Student: The target is acylphosphatase from Drosophilinae: MMQPAEQIFSCGFELFGRVQGVCLRKQTRDLATMNQVRGWVMNTDEGTVKGQLEGTLPKVNVLKFWLLNIGSPRSIIERAEFTPTKEITSHNFSRFSIRYHNVAATKKAI

The starting antibody Fv is: VH: EVQLVQSGAEVKKPGESLKISCKGSGYIFTAYLMGWVRQMPGKGLEWMGYINPDDGTTRYSEKFKVQVTISADKSISTAYLQWSSLKASDTAMYYCARYDDNDDENVIILVWGQGTLVTVSS VL: DIVMTQTPLSLSVTPGQPASISCRSSQSLLDSYQDSLLHWYLQKPGQSPQLLIYEASNRFSGVPDRFSGSGSGTDFTLKISRVEAEDVGVYYCMQSDALPLTFGQGTKVEIK

The two are predicted to dock like this:
Amino acid sequence: MMQPAEQIFSCGFELFGRVQGVCLRKQTRDLATMNQVRGWVMNTDEGTVKGQLEGTLPKVNVLKFWLLNIGSPRSIIERAEFTPTKEITSHNFSRFSIRYHNVAATKKAI
Amino acid sequence: EVQLVQSGAEVKKPGESLKISCKGSGYIFTAYLMGWVRQMPGKGLEWMGYINPDDGTTRYSEKFKVQVTISADKSISTAYLQWSSLKASDTAMYYCARYDDNDDENVIILVWGQGTLVTVSS
Amino acid sequence: DIVMTQTPLSLSVTPGQPASISCRSSQSLLDSYQDSLLHWYLQKPGQSPQLLIYEASNRFSGVPDRFSGSGSGTDFTLKISRVEAEDVGVYYCMQSDALPLTFGQGTKVEIK
């Protein structure tokens, strides 16, 4: 007897405002981990915070709501941009992590 | 580009005072803790302490807390390491080192200054 | 204070050959997220330290894939699959689980 495959969704984000040096990445990781959302978050050279959320749709939406409307106590999120939330066939990440390497390591040569 | 630029090498005598500097650029200076690391000639790395440049709060390694003063002037994005009375045993390379956030929990040092060589001899 | 012990303290390697450096901590470095707060730095001759590996196994941006880190808790290993001339210098492990931050003694890697 097999359980139905759990639907997995993916959503990228970028946050603008007073978002670096305010413990936002750590609190994003904390909330994502609590909600079994996988993915990553990082500071960018442009002064923004970007990342990827991966999980069930209700749980991804918990994170999106928090990133859009709440953030860490010292943060001021002036704008949040999200990619379209899309279904994926399998997990790309084993946990939620803070990254210190350019995700553009997946940048394609053109 | 994030950069930490330290003041130049110093040659001093025992008993003299000294204040060396570390200027941060390319980021919001007050948003990240700034640490100091000592390397004695031919030896390894020793964490000395940090300052939170936003509020001036400091933490020191027990070994260094009565030896040096860490301070910052946020109006010019500069951190300082200071001795009131140098000893020959203070001869070392001193690095400033920026943390990855504004707290000391689960920290990673990502950016290092080029170092300031301090030589104390009679 | 958490004591970090590196072995060996010196390593002479034929170019193109692998190298392996061990780091042991006096207590577990696992945090509540099951990440080991152990990081590897390289100090090339005449330079300031640079981050290679963070949280035991993650390569920092721009670090070649010949560098890999492994281990958890108290026992950690840095491996260089094929040592190149630019890899010479002193390698340090550092723990960030508790203040004071503490480093291993360093491992000097040379080409023979």

Tutor: Every structure and binding effect here is computed, not measured in a laboratory.

Student: Numbering each chain sequentially, the first trial changes light Leu101, in CDR-L3 with no steady target contact, to Asp. Better binder, worse, or equivalent?

Tutor: Worse, by prediction. The variant has no reliable pose, and the contacts don't explain why.

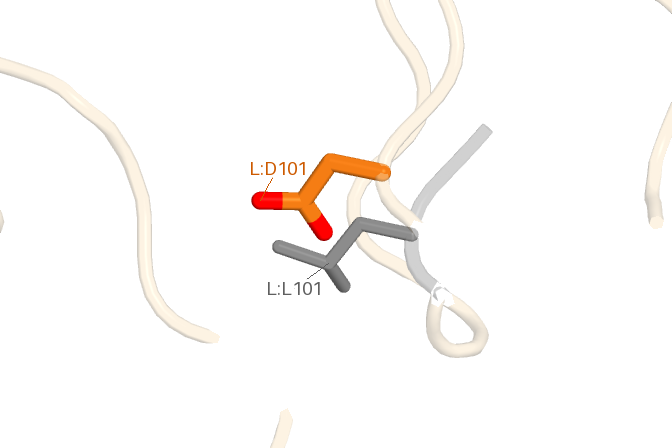
Light Leu101 to Asp, old side chain gray and new orange, with no target residue (blue in other close-ups) near enough to draw. Throughout, dashed lines are the polar contacts of just the one model drawn; the discussion ignores those that don't recur across predictions.

Student: Heavy Ile108, in CDR-H3, rests against target Tyr100. Which way does Ile108 to Asp shift affinity?

Tutor: Downward; predicted affinity drops, and the binder cannot be placed with confidence. A charge probably suits this aromatic contact poorly.

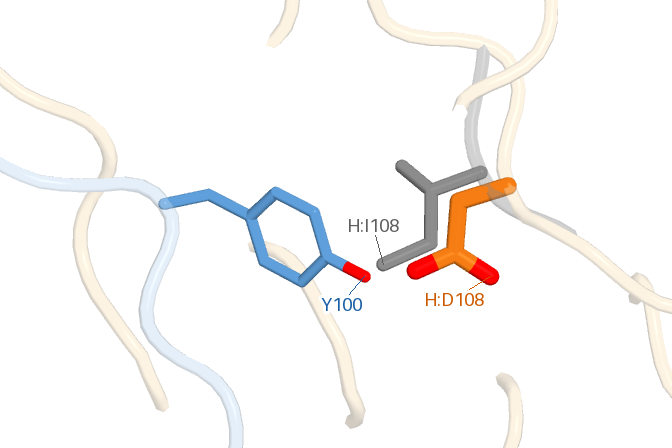
Heavy Ile108 to Asp, laid onto the earlier pose beside target Tyr100.

Student: Imagine instead heavy Ile108 to Pro, at that same contact. How would affinity compare?

Tutor: Predicted affinity is higher, so this becomes the working design. Proline still meets target Tyr100, joined by heavy Val107, and the pose shifts. Heavy Val2 gains a backbone hydrogen bond with target Val103, though some polar contacts go, including heavy Asp103's salt bridge to target Lys26. Proline may stiffen the loop while keeping the contact nonpolar.

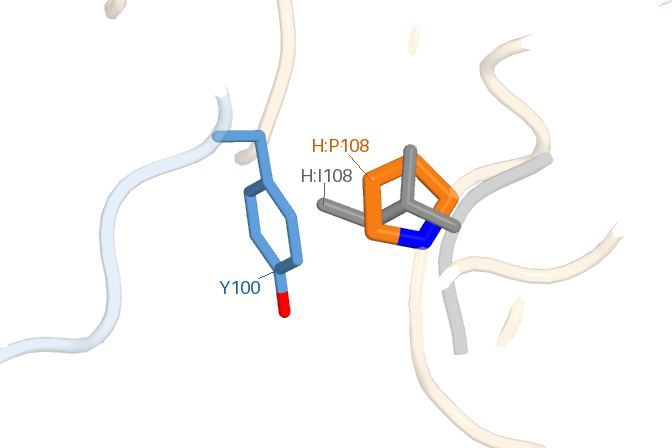
Heavy Ile108 to Pro beside target Tyr100, with the earlier binder laid onto the variant's pose.

Student: Heavy Asp101, in CDR-H3, forms a salt bridge with target Arg25. Is Asp101 to Pro an upgrade or a downgrade?

Tutor: A predicted downgrade. Proline touches the arginine but cannot pair with its charge, a likely cause. The pose also shifts, and heavy Asp100 loses its backbone hydrogen bond to that arginine.

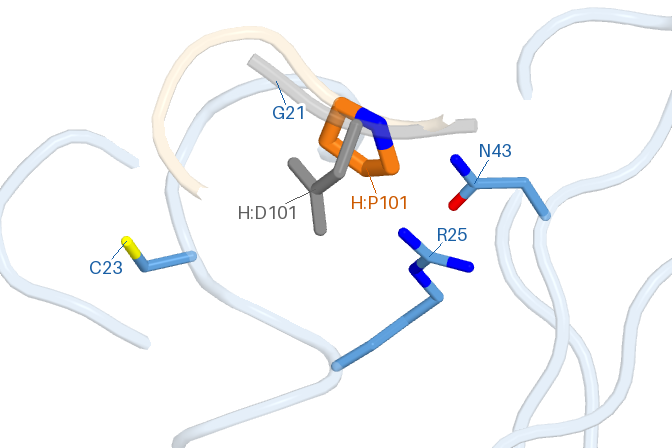
Heavy Asp101 to Pro, with target Gly21, Cys23, Arg25 and Asn43.

Student: Heavy Asp54, in CDR-H2, has a salt bridge to target Arg74. Is binding lost with Asp54 to Tyr?

Tutor: No, a gain is predicted, and the edit is kept. Tyrosine lies against the arginine, while heavy Asp103 takes up a salt bridge to it. Aromatic rings suit arginine's flat charged group, so the binder may now benefit from both packing and charge pairing.

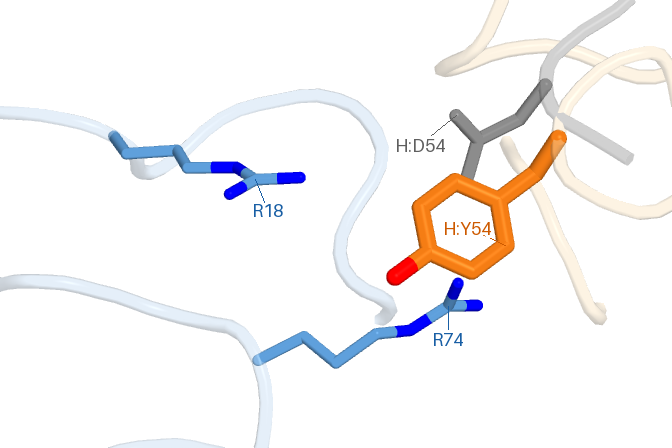
Heavy Asp54 to Tyr, with target Arg18 and Arg74.

Student: Heavy Asp100, in CDR-H3, holds target Arg25 by a salt bridge and a backbone hydrogen bond, and touches target Tyr100. How does Asp100 to Pro stack up against the working design?

Tutor: Behind it in predicted binding. Proline keeps the tyrosine contact but loses both links to the arginine. Packing alone apparently cannot replace them.

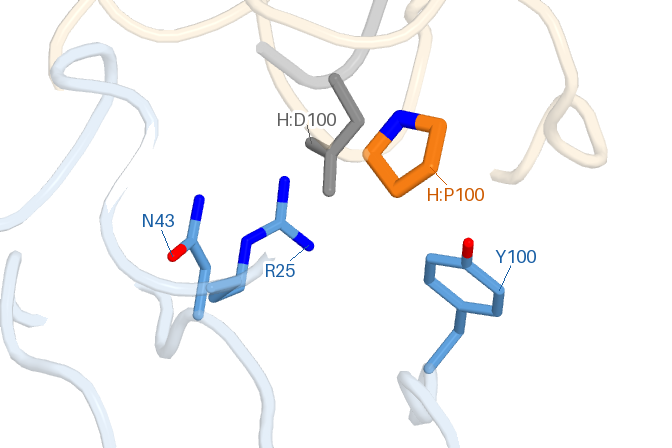
Heavy Asp100 to Pro, with target Arg25, Asn43 and Tyr100.

Student: Heavy Asp101 now hydrogen-bonds to the backbone of target Val22 and Cys23, besides pairing with Arg25. Evaluate Asp101 to Val: better, worse, or equivalent?

Tutor: Far worse, as modelled. Valine only grazes target Arg25, and heavy Asn102 loses its hydrogen bond to target Arg74. Together with the proline result, this suggests the site needs a carboxylate, which can both accept hydrogen bonds and balance the arginine.

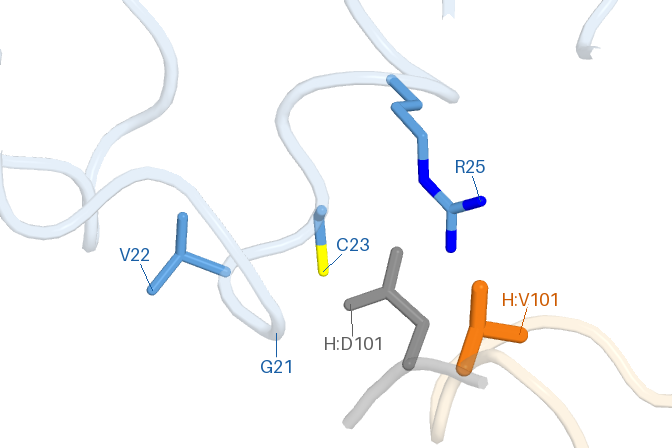
Heavy Asp101 to Val, with target Gly21, Val22, Cys23 and Arg25.

Student: Heavy Arg98, in CDR-H3, just brushes target Val103. In which direction does Arg98 to Phe move affinity?

Tutor: Sharply downward, by prediction. Phenylalanine has no steady target contact. Some contacts appear elsewhere, but heavy Asp101 loses its bonds to the backbone of target Val22 and Cys23. The arginine may act indirectly, supporting the loop's shape.

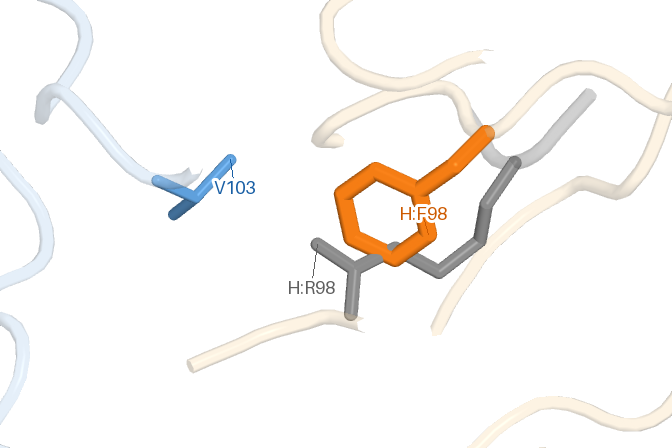
Heavy Arg98 to Phe, with target Val103.

Student: Light Gln34, in CDR-L1, scarcely reaches target Arg95. If the only edit is Gln34 to Gly, how would affinity compare?

Tutor: Computed affinity is roughly unchanged, and the working design keeps glutamine. Glycine makes similarly faint contact, so this side chain probably contributes little.

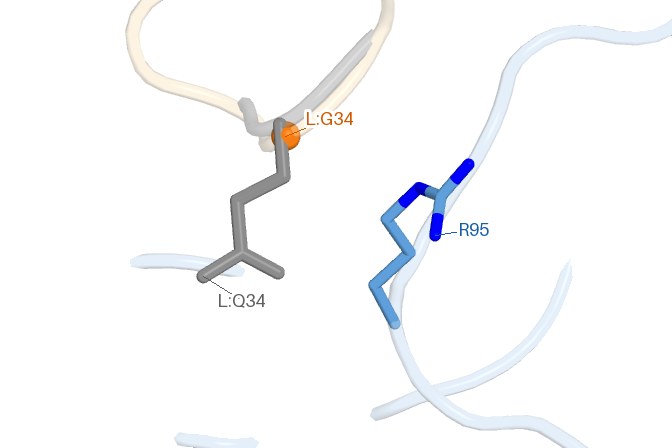
Light Gln34 to Gly, with target Arg95.

Student: Heavy Ala31, in CDR-H1, sits against target Gly21. Is Ala31 to Ser an upgrade or a downgrade?

Tutor: A predicted upgrade, and it joins the working design. Serine stays small and sits against the same glycine. No new hydrogen bond appears, so the contacts leave the gain unexplained.

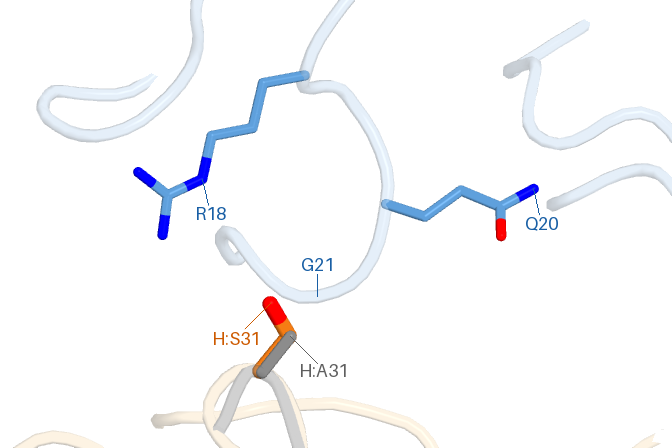
Heavy Ala31 to Ser, with target Arg18, Gln20 and Gly21.

Student: Back to heavy Arg98 and its slight touch on target Val103. Is binding lost with Arg98 to Tyr?

Tutor: Yes, predicted binding declines steeply. Tyrosine finds no steady partner, heavy Tyr32 leaves target Gly21, and heavy Asp101 loses its bond to target Val22. Again, a ring here seems to disturb neighboring contacts.

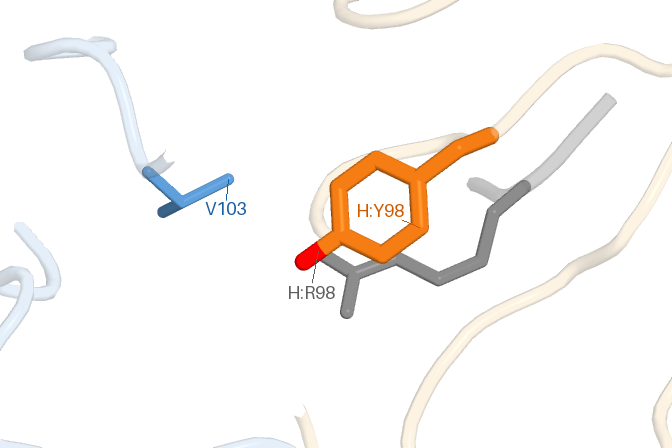
Heavy Arg98 to Tyr, with target Val103.

Student: Heavy Pro108 lies against target Tyr100. How does Pro108 to Phe stack up against the working design?

Tutor: Far behind, as modelled. Phenylalanine still meets the tyrosine, but the pose shifts. Heavy Ile28 gains contacts, while heavy Ser31 and Tyr32 come off target Gly21. Since proline also beats isoleucine and aspartate, the position seems to favor a compact, rigid, nonpolar residue.

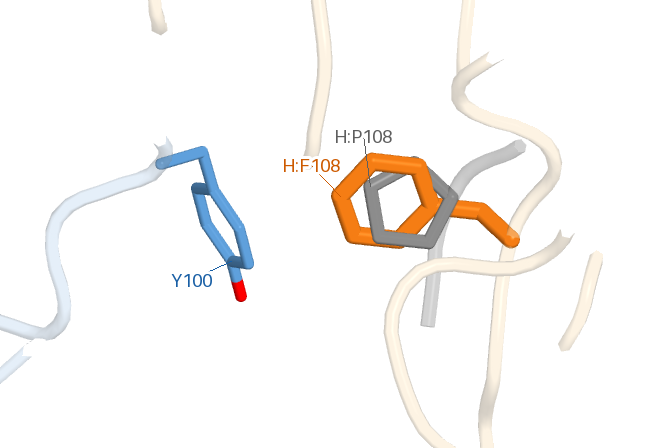
Heavy Pro108 to Phe beside target Tyr100, with the earlier binder laid onto the variant's pose.

Student: Heavy Tyr32, in CDR-H1, covers target Gly21. Is Tyr32 to Ala better, worse, or equivalent?

Tutor: Far worse in predicted binding. Alanine makes no steady contact, heavy Ser31 leaves the glycine too, and heavy Tyr54 leaves target Arg74. The large ring probably helps seat these loops against the target.

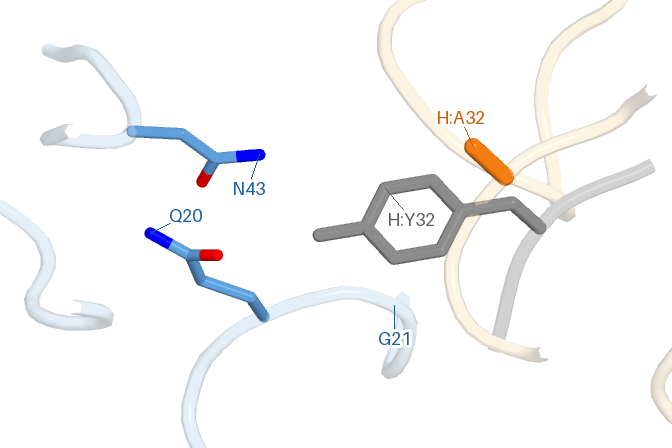
Heavy Tyr32 to Ala, with target Gln20, Gly21 and Asn43.

Student: Heavy Arg98 still only skims target Val103. Which way does Arg98 to Phe shift affinity now that heavy Ser31 is present?

Tutor: Downward, with a large predicted drop. This time the ring does settle against the valine, yet heavy Asp101 again loses both bonds to the target backbone. The added packing apparently cannot make up for a disturbed loop.

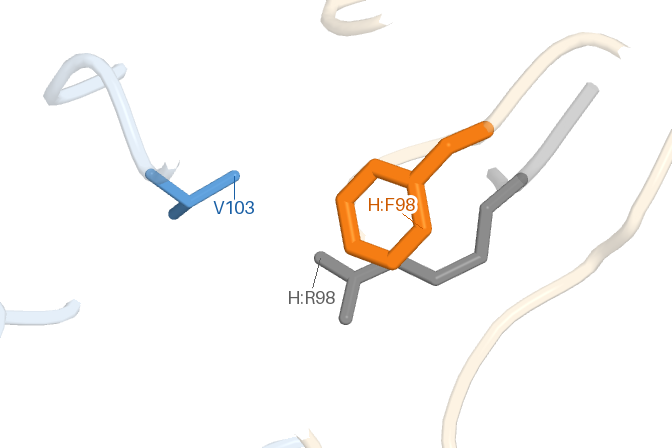
Heavy Arg98 to Phe, with target Val103.

Student: Light Tyr54, in the framework, leans on target Tyr100 and hydrogen-bonds to its backbone. Imagine Tyr54 to Lys. How would affinity compare?

Tutor: Expected affinity is much lower, with no trustworthy pose from which to read contacts. A flexible, charged lysine is probably a poor substitute for the ring and its hydroxyl.

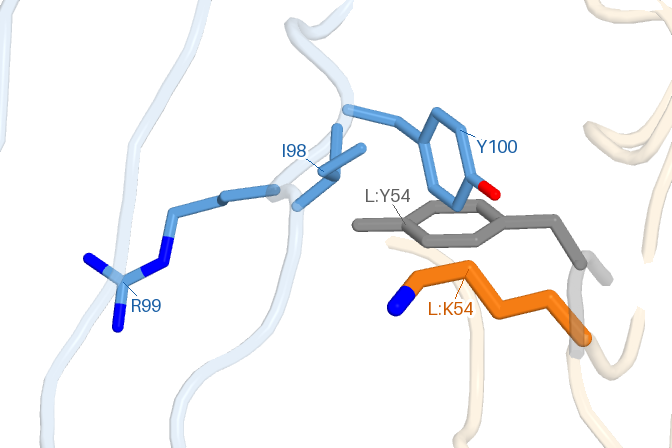
Light Tyr54 to Lys, with target Ile98, Arg99 and Tyr100.

Student: Which design is best overall?

Tutor: The one with three heavy edits: Ile108 to Pro, Asp54 to Tyr and Ala31 to Ser. It is predicted to bind far better than the start, with moderate confidence in its interface: VH: EVQLVQSGAEVKKPGESLKISCKGSGYIFTSYLMGWVRQMPGKGLEWMGYINPYDGTTRYSEKFKVQVTISADKSISTAYLQWSSLKASDTAMYYCARYDDNDDENVPILVWGQGTLVTVSS VL: DIVMTQTPLSLSVTPGQPASISCRSSQSLLDSYQDSLLHWYLQKPGQSPQLLIYEASNRFSGVPDRFSGSGSGTDFTLKISRVEAEDVGVYYCMQSDALPLTFGQGTKVEIK

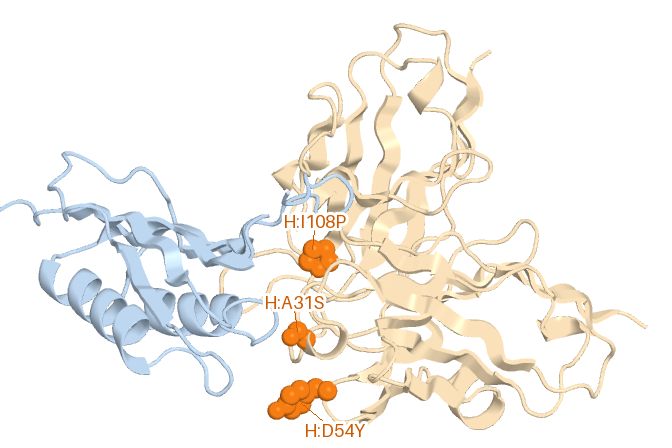
The final complex, target pale blue and binder pale orange, with side chains that differ from the start as orange spheres.

Student: What does this target want from a binder?

Tutor: The predictions favor aspartates at heavy 100 and 101 for target Arg25, the second also bonding to the backbone of target Val22 and Cys23. Around target Tyr100 they favor aromatic and nonpolar packing, from light Tyr54 and compact heavy Pro108. Target Gly21 is best met by heavy Ser31 and Tyr32, and target Arg74 by the ring of heavy Tyr54.

Other modelled contacts are untested by any edit. Heavy Val107, heavy Leu110 and light Phe60 also surround target Tyr100, light Tyr33 lies along the target helix at Asp30, and light Asp35 pairs with target Arg29 and Arg95.

The predictions argue against removing those two heavy aspartates, giving up the rings of heavy Tyr32 or light Tyr54, putting aspartate at heavy 108 or light 101, and placing a bulky ring at heavy 108. They also favor arginine over aromatics at heavy 98, even though it hardly touches the target.